# Reading a nanobody interface with a bacterial AraC-type domain

A loop phenylalanine, just past a short helical stretch, marked the binding site on the target, a bacterial AraC-type arabinose-binding/dimerisation domain-containing protein. All structures and binding outcomes here were predicted by computer, not measured.

Target sequence: MAKFEEVKNGVIFPVGEKNEAYAHFFIGQSYLKNLVADPKIDVGVGNVTFEPGCRNNWHIHHDGFQLLLVTGGEGWYQEEGKAAQFLTGGNVIIIHDGVKHWHGAAKNSWFEHLAITAGIPEWLEPVSDELYNQLQK

Starting nanobody: QVQLQESGGGLVQAGGSLRLSCAASERDLGILLFGWYRQAPGKEREFVATIAWNGGTEYADSVKGRFTISRDNAKNTVYLQMNSLKPEDTAVYYCAALGEHKSGWGTYWGQGTQVTVSS

The predicted pose of the binder on its target:
């Protein structure tokens, strides 16, 4: 049984639907609920839920940023050229303009975070099993 | 609200070609990604191709080398050129607009256009 399985049902915010449209940029299954999608507001706010082992590809936000506010579970965040950071509920990550990074669930845990995002995403290569399986707390 | 209108589907013989088009109703949204997806009877909708605002493309393995996605940012329109069509390509093809950032728009789907490839 995966750790934090209760995250599947949502922590504070709704889990939403399977992230069908973006699935090609992820390994594994994620879910997305848009919380703020108002053209008068310069950021989008979404709740993203990851099944165990699920992570997005390496990517960059151009002319913008992304904030990750972890609400539950266990996960990873990594910038190109740096060691991965282990994440749990209450952790906050600031992703600056132009920083190549990825994030997702730990191998044996569900993971959920809010994403506050601005700018233009550039999606890059998948996070290989080799890199991912070497991660340690 | 983004509205998407697909066109260009139809019946074609195996080995033939079709070009799908999809126009988005709102040009000022800055659609970050357009995508093409397809759904065969009894199957889940599957990824075909995406193209980002900057021109970066991705393709499903099953269509690489045969399909080409392109976009015209001035017309806010995405295209899918489908060559060397096979009966396995038969499906309803859906356009999607993936407006993730600045506006916070969710995923918007078109109504779909039928592509039928006869043997």

Numbering runs sequentially along each chain, without an antibody scheme. That phenylalanine, target F25, met binder L33 in CDR1, while binder L32 lay against target I120 and P121. From CDR3, L98 covered target A21 and Y22, and K102 rested on target D42. In the framework, Y37 hydrogen-bonded to the backbone of target A21, R45 formed a salt bridge with target E20, F47 met target H24, and W109 lay over target E20 and A21.

Each mutant was built from the best design so far, called the parent, and compared with it.

Mutant 1. Against the parent, H101G with T107Y in CDR3 likely lost heavily on binding. H101 had grazed target I120, and T107 target A21, Y22 and N34. The mutant could not be placed reliably. Tyrosine may have crowded the helix, but neither replacement was isolated.

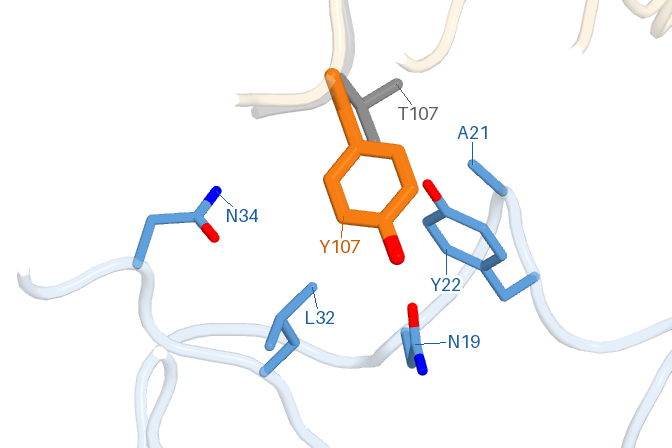
T107Y is overlaid on the parent's pose near target A21, Y22 and N34, with the old side chain gray, the new one orange and target residues blue. Only one of the repeated predictions is pictured each time, with dashes for its possible hydrogen bonds; some don't hold up in repeat predictions, and the text doesn't count them.

Mutant 2. The replacements were T50I in CDR2 and G99R in CDR3, and the predicted verdict was destabilizing for binding. I50 pressed more closely on target F25, while position 99 still only brushed target Y22. Binder E100 gained packing on target Y22 and P121, and W105 a backbone hydrogen bond to target N34. These gains did not explain the loss.

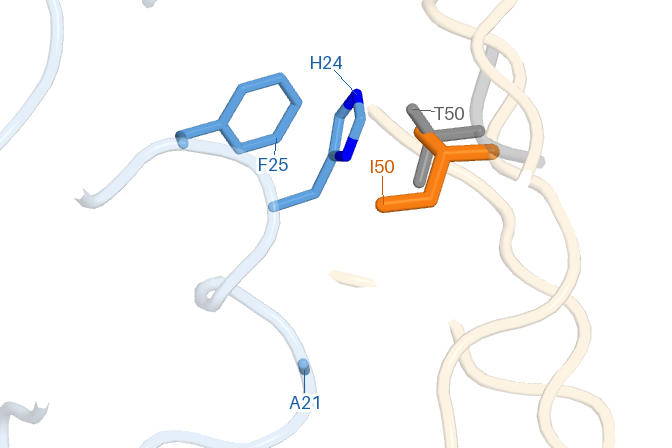
T50I is shown beside target A21, H24 and F25.

Mutant 3. Binding after Y59H in CDR2 and L98Y in CDR3 was predicted to be far weaker. Y59 had made no lasting contact, whereas L98 had sat against target A21 and Y22. No dependable pose emerged, perhaps because a rigid aromatic ring could not fit the leucine's space.

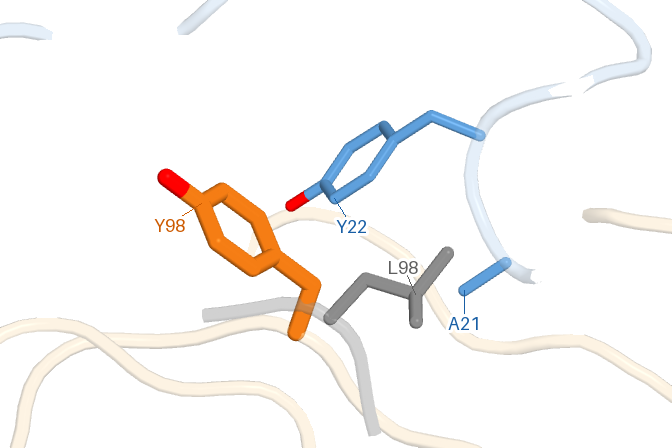
L98Y is overlaid on the parent's pose beside target A21 and Y22.

Mutant 4. K102G with W105E, both in CDR3, had essentially no effect on predicted binding. Position 102 gave up target D42 for glancing contact with G119 and P121. Position 105, formerly skimming target N34 and A37, settled against P39, and binder W53 gained target I120. The gains may have offset the loss, and the parent was kept.

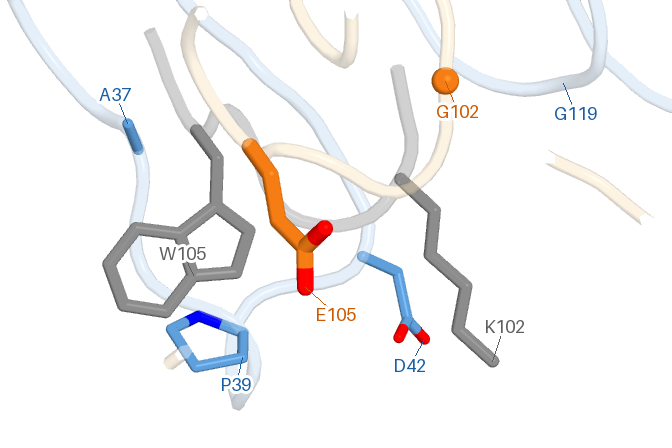
W105E and K102G appear with target A37, P39, D42 and G119.

Mutant 5. Against the parent, S103G with G106R in CDR3 likely lost by a wide margin. S103 had brushed target I41, and G106 target N34 and A37. A long, charged arginine may have been hard to accommodate there, though no trustworthy pose was available to check this.

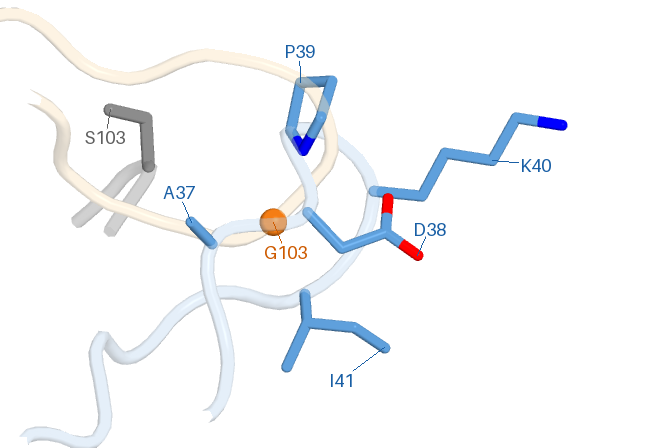
S103G is overlaid on the parent's pose near target A37 through I41.

Mutant 6. For L33I in CDR1 with G56R in CDR2, the computed verdict was stabilizing for binding. I33 kept the hydrophobic contact with target F25, and R56 reached target L124, which glycine had not. Binder T50 gained packing and a hydrogen bond with target H24, and W53 met target H62. Broader CDR2 contact plausibly helped, and both replacements passed into the new parent.

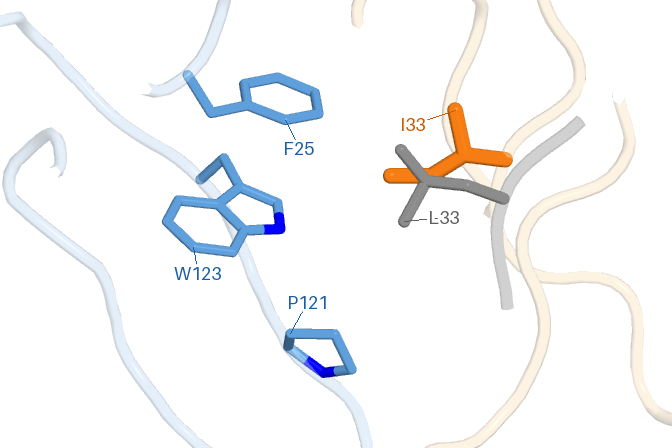
L33I is shown with target F25, P121 and W123.

Mutant 7. Modelled binding after W53Q in CDR2 and S103P in CDR3 was weaker. W53 had lain against target H62 and I120 and hydrogen-bonded to the P121 backbone, whereas glutamine merely grazed I120. P103 packed against target A37 and D38, but binder K102 lost its backbone bond to D38, and T50 lost target H24. Either the missing ring or a stiffer loop could have been responsible.

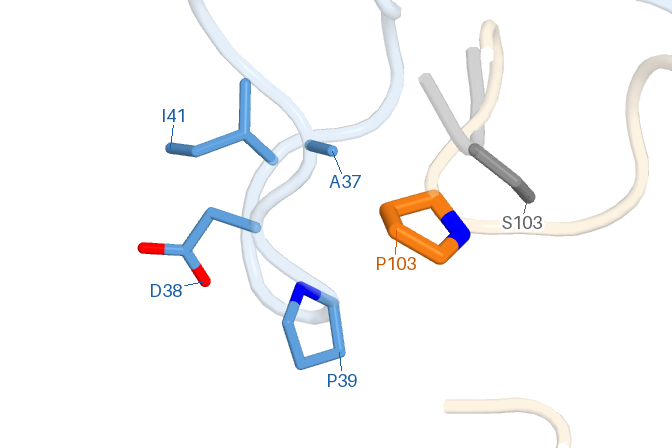
S103P appears near target A37, D38 and P39, with the parent overlaid on the mutant's pose.

Mutant 8. L98G with S103R in CDR3 greatly weakened predicted binding. Glycine removed the side chain covering target A21 and Y22, while arginine added bulk where serine had skimmed target A37. The pose was uncertain, so lost hydrophobic packing remained only a plausible cause.

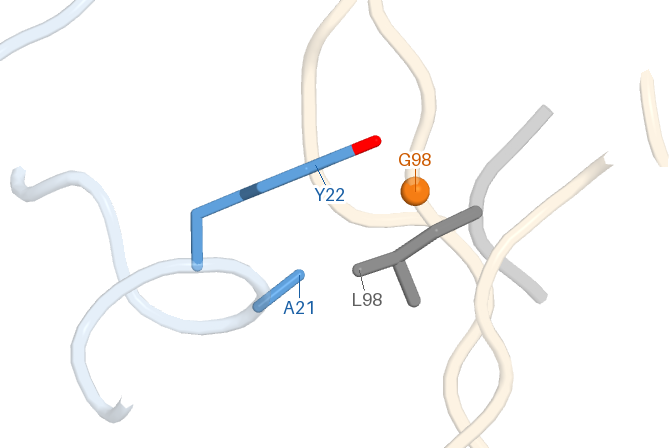
L98G is shown beside target A21 and Y22.

Mutant 9. Against the parent, E58L in CDR2 with S103D in CDR3 likely lost badly on binding. The original residues had only brushed target H24 and A37, respectively, and the mutant had no reliable placement. Such light contacts did not explain the drop, although aspartate might have been repelled by nearby target D38.

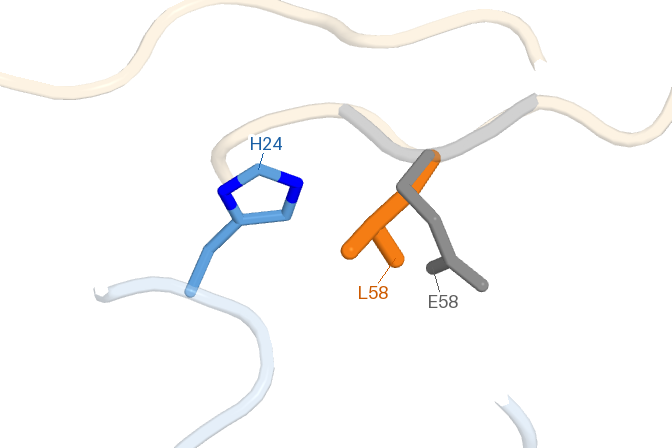
E58L is overlaid on the parent's pose beside target H24.

Mutant 10. The replacements were L98V and W105S in CDR3, and the predicted verdict was strongly destabilizing. L98 had covered target A21 and Y22, while W105 had packed against target L32 and made a backbone hydrogen bond to Y22. No convincing pose remained. Shrinking both side chains probably removed too much nonpolar surface.

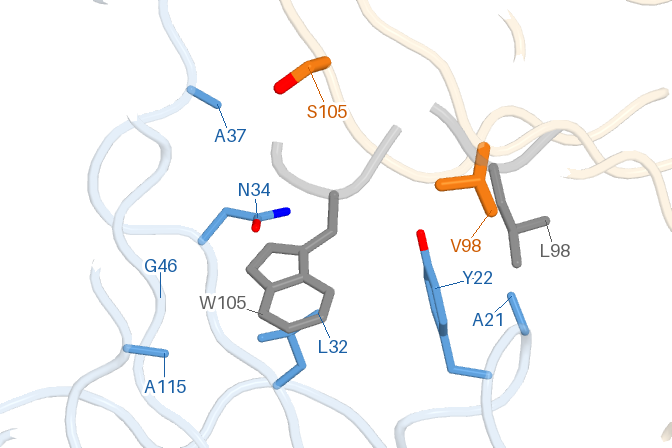
W105S and L98V are overlaid on the parent's pose near target A21, Y22 and L32.

Mutant 11. Binding after I33F in CDR1 and W53V in CDR2 was computed to be far weaker. The complex could not be modelled with confidence. Phenylalanine may have crowded target F25, where isoleucine had fitted, and valine probably could not span target H62, I120 and P121 as tryptophan had.

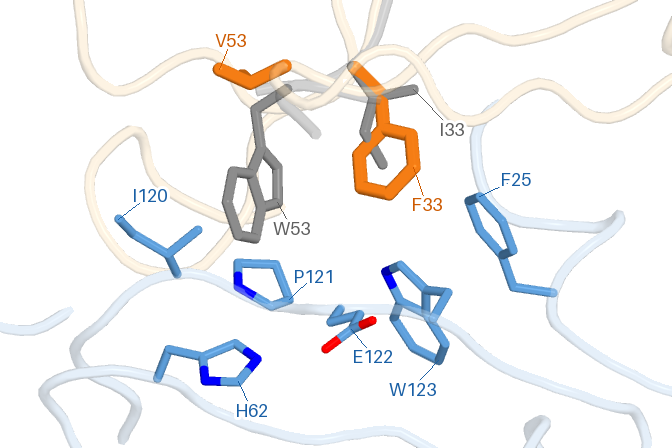
W53V and I33F are overlaid on the parent's pose near target F25, H62, I120 and P121.

Mutant 12. E58H in CDR2 with K102Y in CDR3 sharply weakened predicted binding. E58 had grazed target H24, and K102 had bonded backbone to backbone with target D38. Tyrosine can make that same bond, so any harm from it may have involved bulk or lost charge. No reliable pose settled the question.

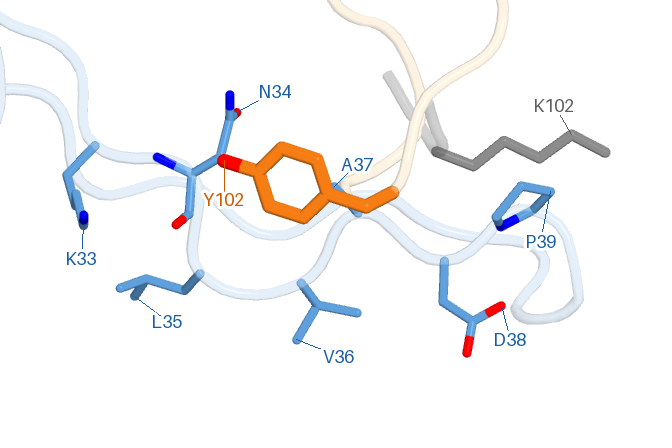
K102Y is overlaid on the parent's pose along target K33 through P39.

Mutant 13. Against the parent, E58L in CDR2 with G99R in CDR3 likely lost on binding. L58 packed against target H24 and F25, while position 99 still only skimmed target Y22. Binder R56 traded target L124 for a salt bridge with E122, H101 left target T117, and K102 lost its bond to target D38. Both G99R mutants fared worse, suggesting that glycine suited this loop position.

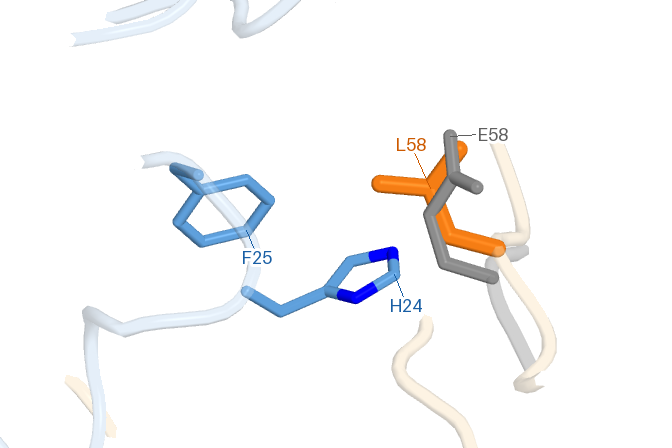
E58L is shown with target H24 and F25.

Mutant 14. For S103G with G106N in CDR3, the predicted verdict was strongly stabilizing. Position 103 moved from target A37 to lie lightly along G44 and T117 through G119. N106 brushed target Y22, N34 and A37, where glycine had made no steady contact. Binder E58 gained packing on target H24, although binder L32, H101 and K102 lost contacts with target I120, T117 and D38, respectively. The loop may have found a better seat. Mutant 5 also carried S103G, so the residue at 106 probably mattered, though the parents differed too. This became the parent.

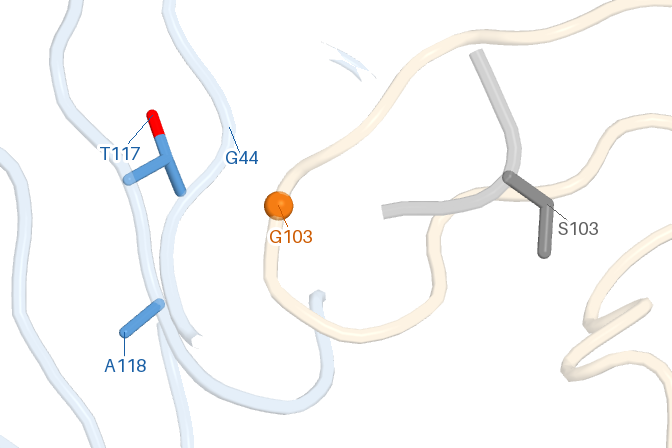
S103G appears near target G44, T117 and A118, with the earlier binder overlaid on the mutant's pose.

Mutant 15. Binding after E100K and W105E in CDR3 was expected to be weaker. Position 100 made no lasting contact in either form. W105 had packed against target Y22 and L32 with a backbone hydrogen bond to N34, whereas glutamate offered only a backbone bond to Y22. Binder R45 and W109 also lost packing on target E20. Reduced packing was a plausible cause, though the charge reversal could have contributed.

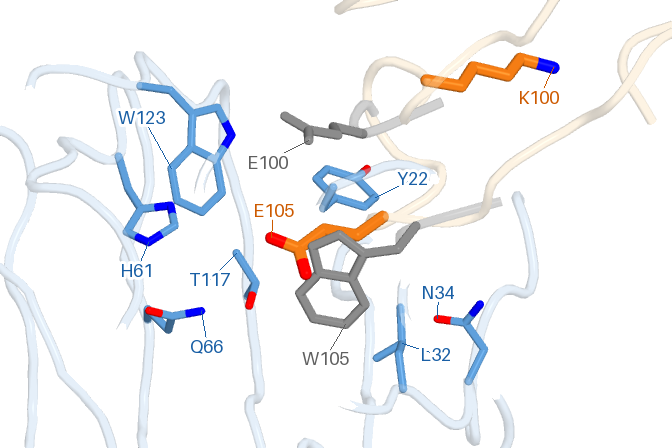
W105E and E100K appear with target Y22, L32 and N34.

Mutant 16. E58D in CDR2 with H101G in CDR3 left predicted binding about the same. The shorter D58 gave up target H24 and only grazed F25, while G101 gained a backbone bond with target G44. Binder E44 lost its salt bridge to target K18, and W105 its packing on target Y22. The changes apparently balanced, and the parent stayed.

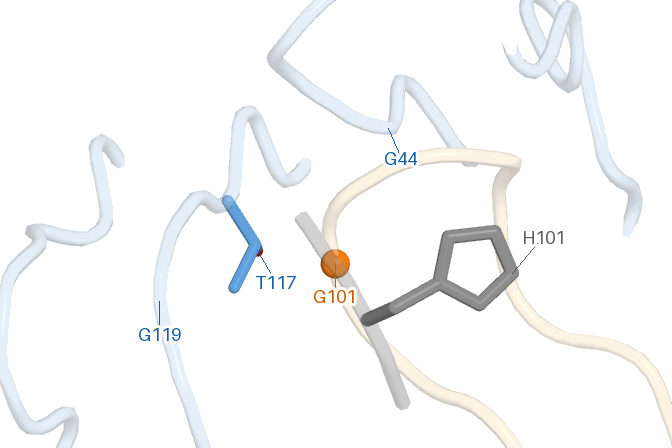
H101G appears near target G44, T117 and G119, with the parent overlaid on the mutant's pose.

Mutant 17. Against the parent, W53L in CDR2 with W105E in CDR3 likely lost on binding. L53 kept target I120 but lost H62 and P121. E105 exchanged tryptophan's packing for hydrogen bonds to target Y22 and Q66. Binder L32 and N106 gained packing, while E44 and E58 lost target K18 and H24, respectively. The new contacts seemingly could not make up for two large rings.

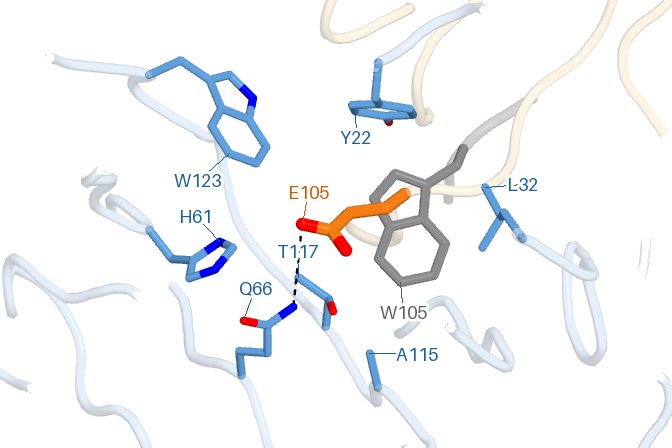
W105E is shown with target Y22, L32 and Q66.

Mutant 18. The replacements were W53V in CDR2 and G103Y in CDR3, and the computed verdict was severely destabilizing. V53 retained only target I120, Y103 moved onto target P39, and the binder shifted. Although H101 and K102 gained contacts, framework Y37 lost target A21 and E44 lost target K18. The shift probably cost more than the loop recovered.

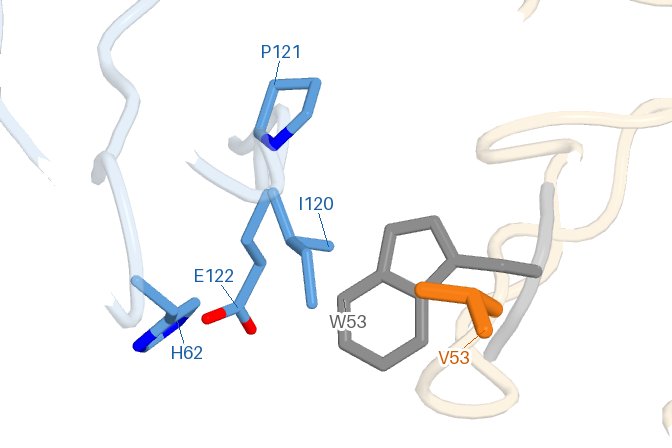
W53V is shown with target H62, I120 and P121.

The best design overall was mutant 14, carrying L33I, G56R, S103G and G106N. It was predicted to bind far better than the start, with a confidently modelled interface.

Final sequence: QVQLQESGGGLVQAGGSLRLSCAASERDLGILIFGWYRQAPGKEREFVATIAWNGRTEYADSVKGRFTISRDNAKNTVYLQMNSLKPEDTAVYYCAALGEHKGGWNTYWGQGTQVTVSS

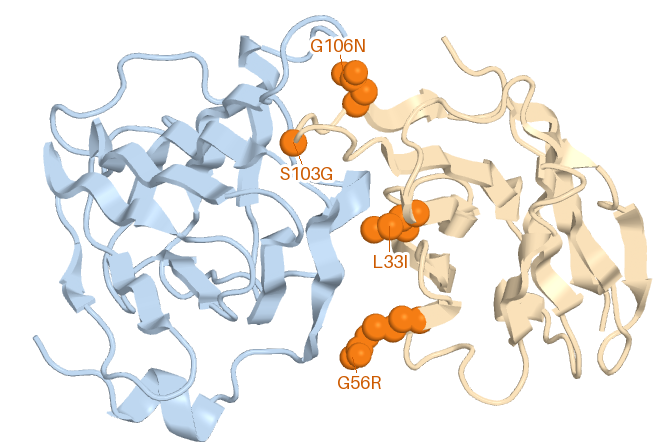
The whole final complex shows the target in pale blue and the binder in pale orange, with side chains that differ from the start as orange spheres.

The predictions favored nonpolar cover over target A21 and Y22, supplied by binder L98 with Y37, W105, T107 and W109. Beside this patch, binder E44 and R45 paired with the opposite charges of target K18 and E20. Target F25 took the aliphatic I33, and target H24 took F47, E58 and a hydrogen bond from T50. Tryptophan at binder 53 spanned target H62, I120 and P121, while the long R56 reached target L124 and the W123 backbone. In CDR3, the favored combination was G103 with N106, alongside K102 paired with target D42.

The predictions argued against replacing binder L98 or W53, placing arginine at 99, or putting bulky or charged residues at 103. They also favored keeping W105 once it packed against target L32. Because every mutant carried two replacements, these preferences remained inferences about individual positions, and added contacts alone did not guarantee better predicted binding.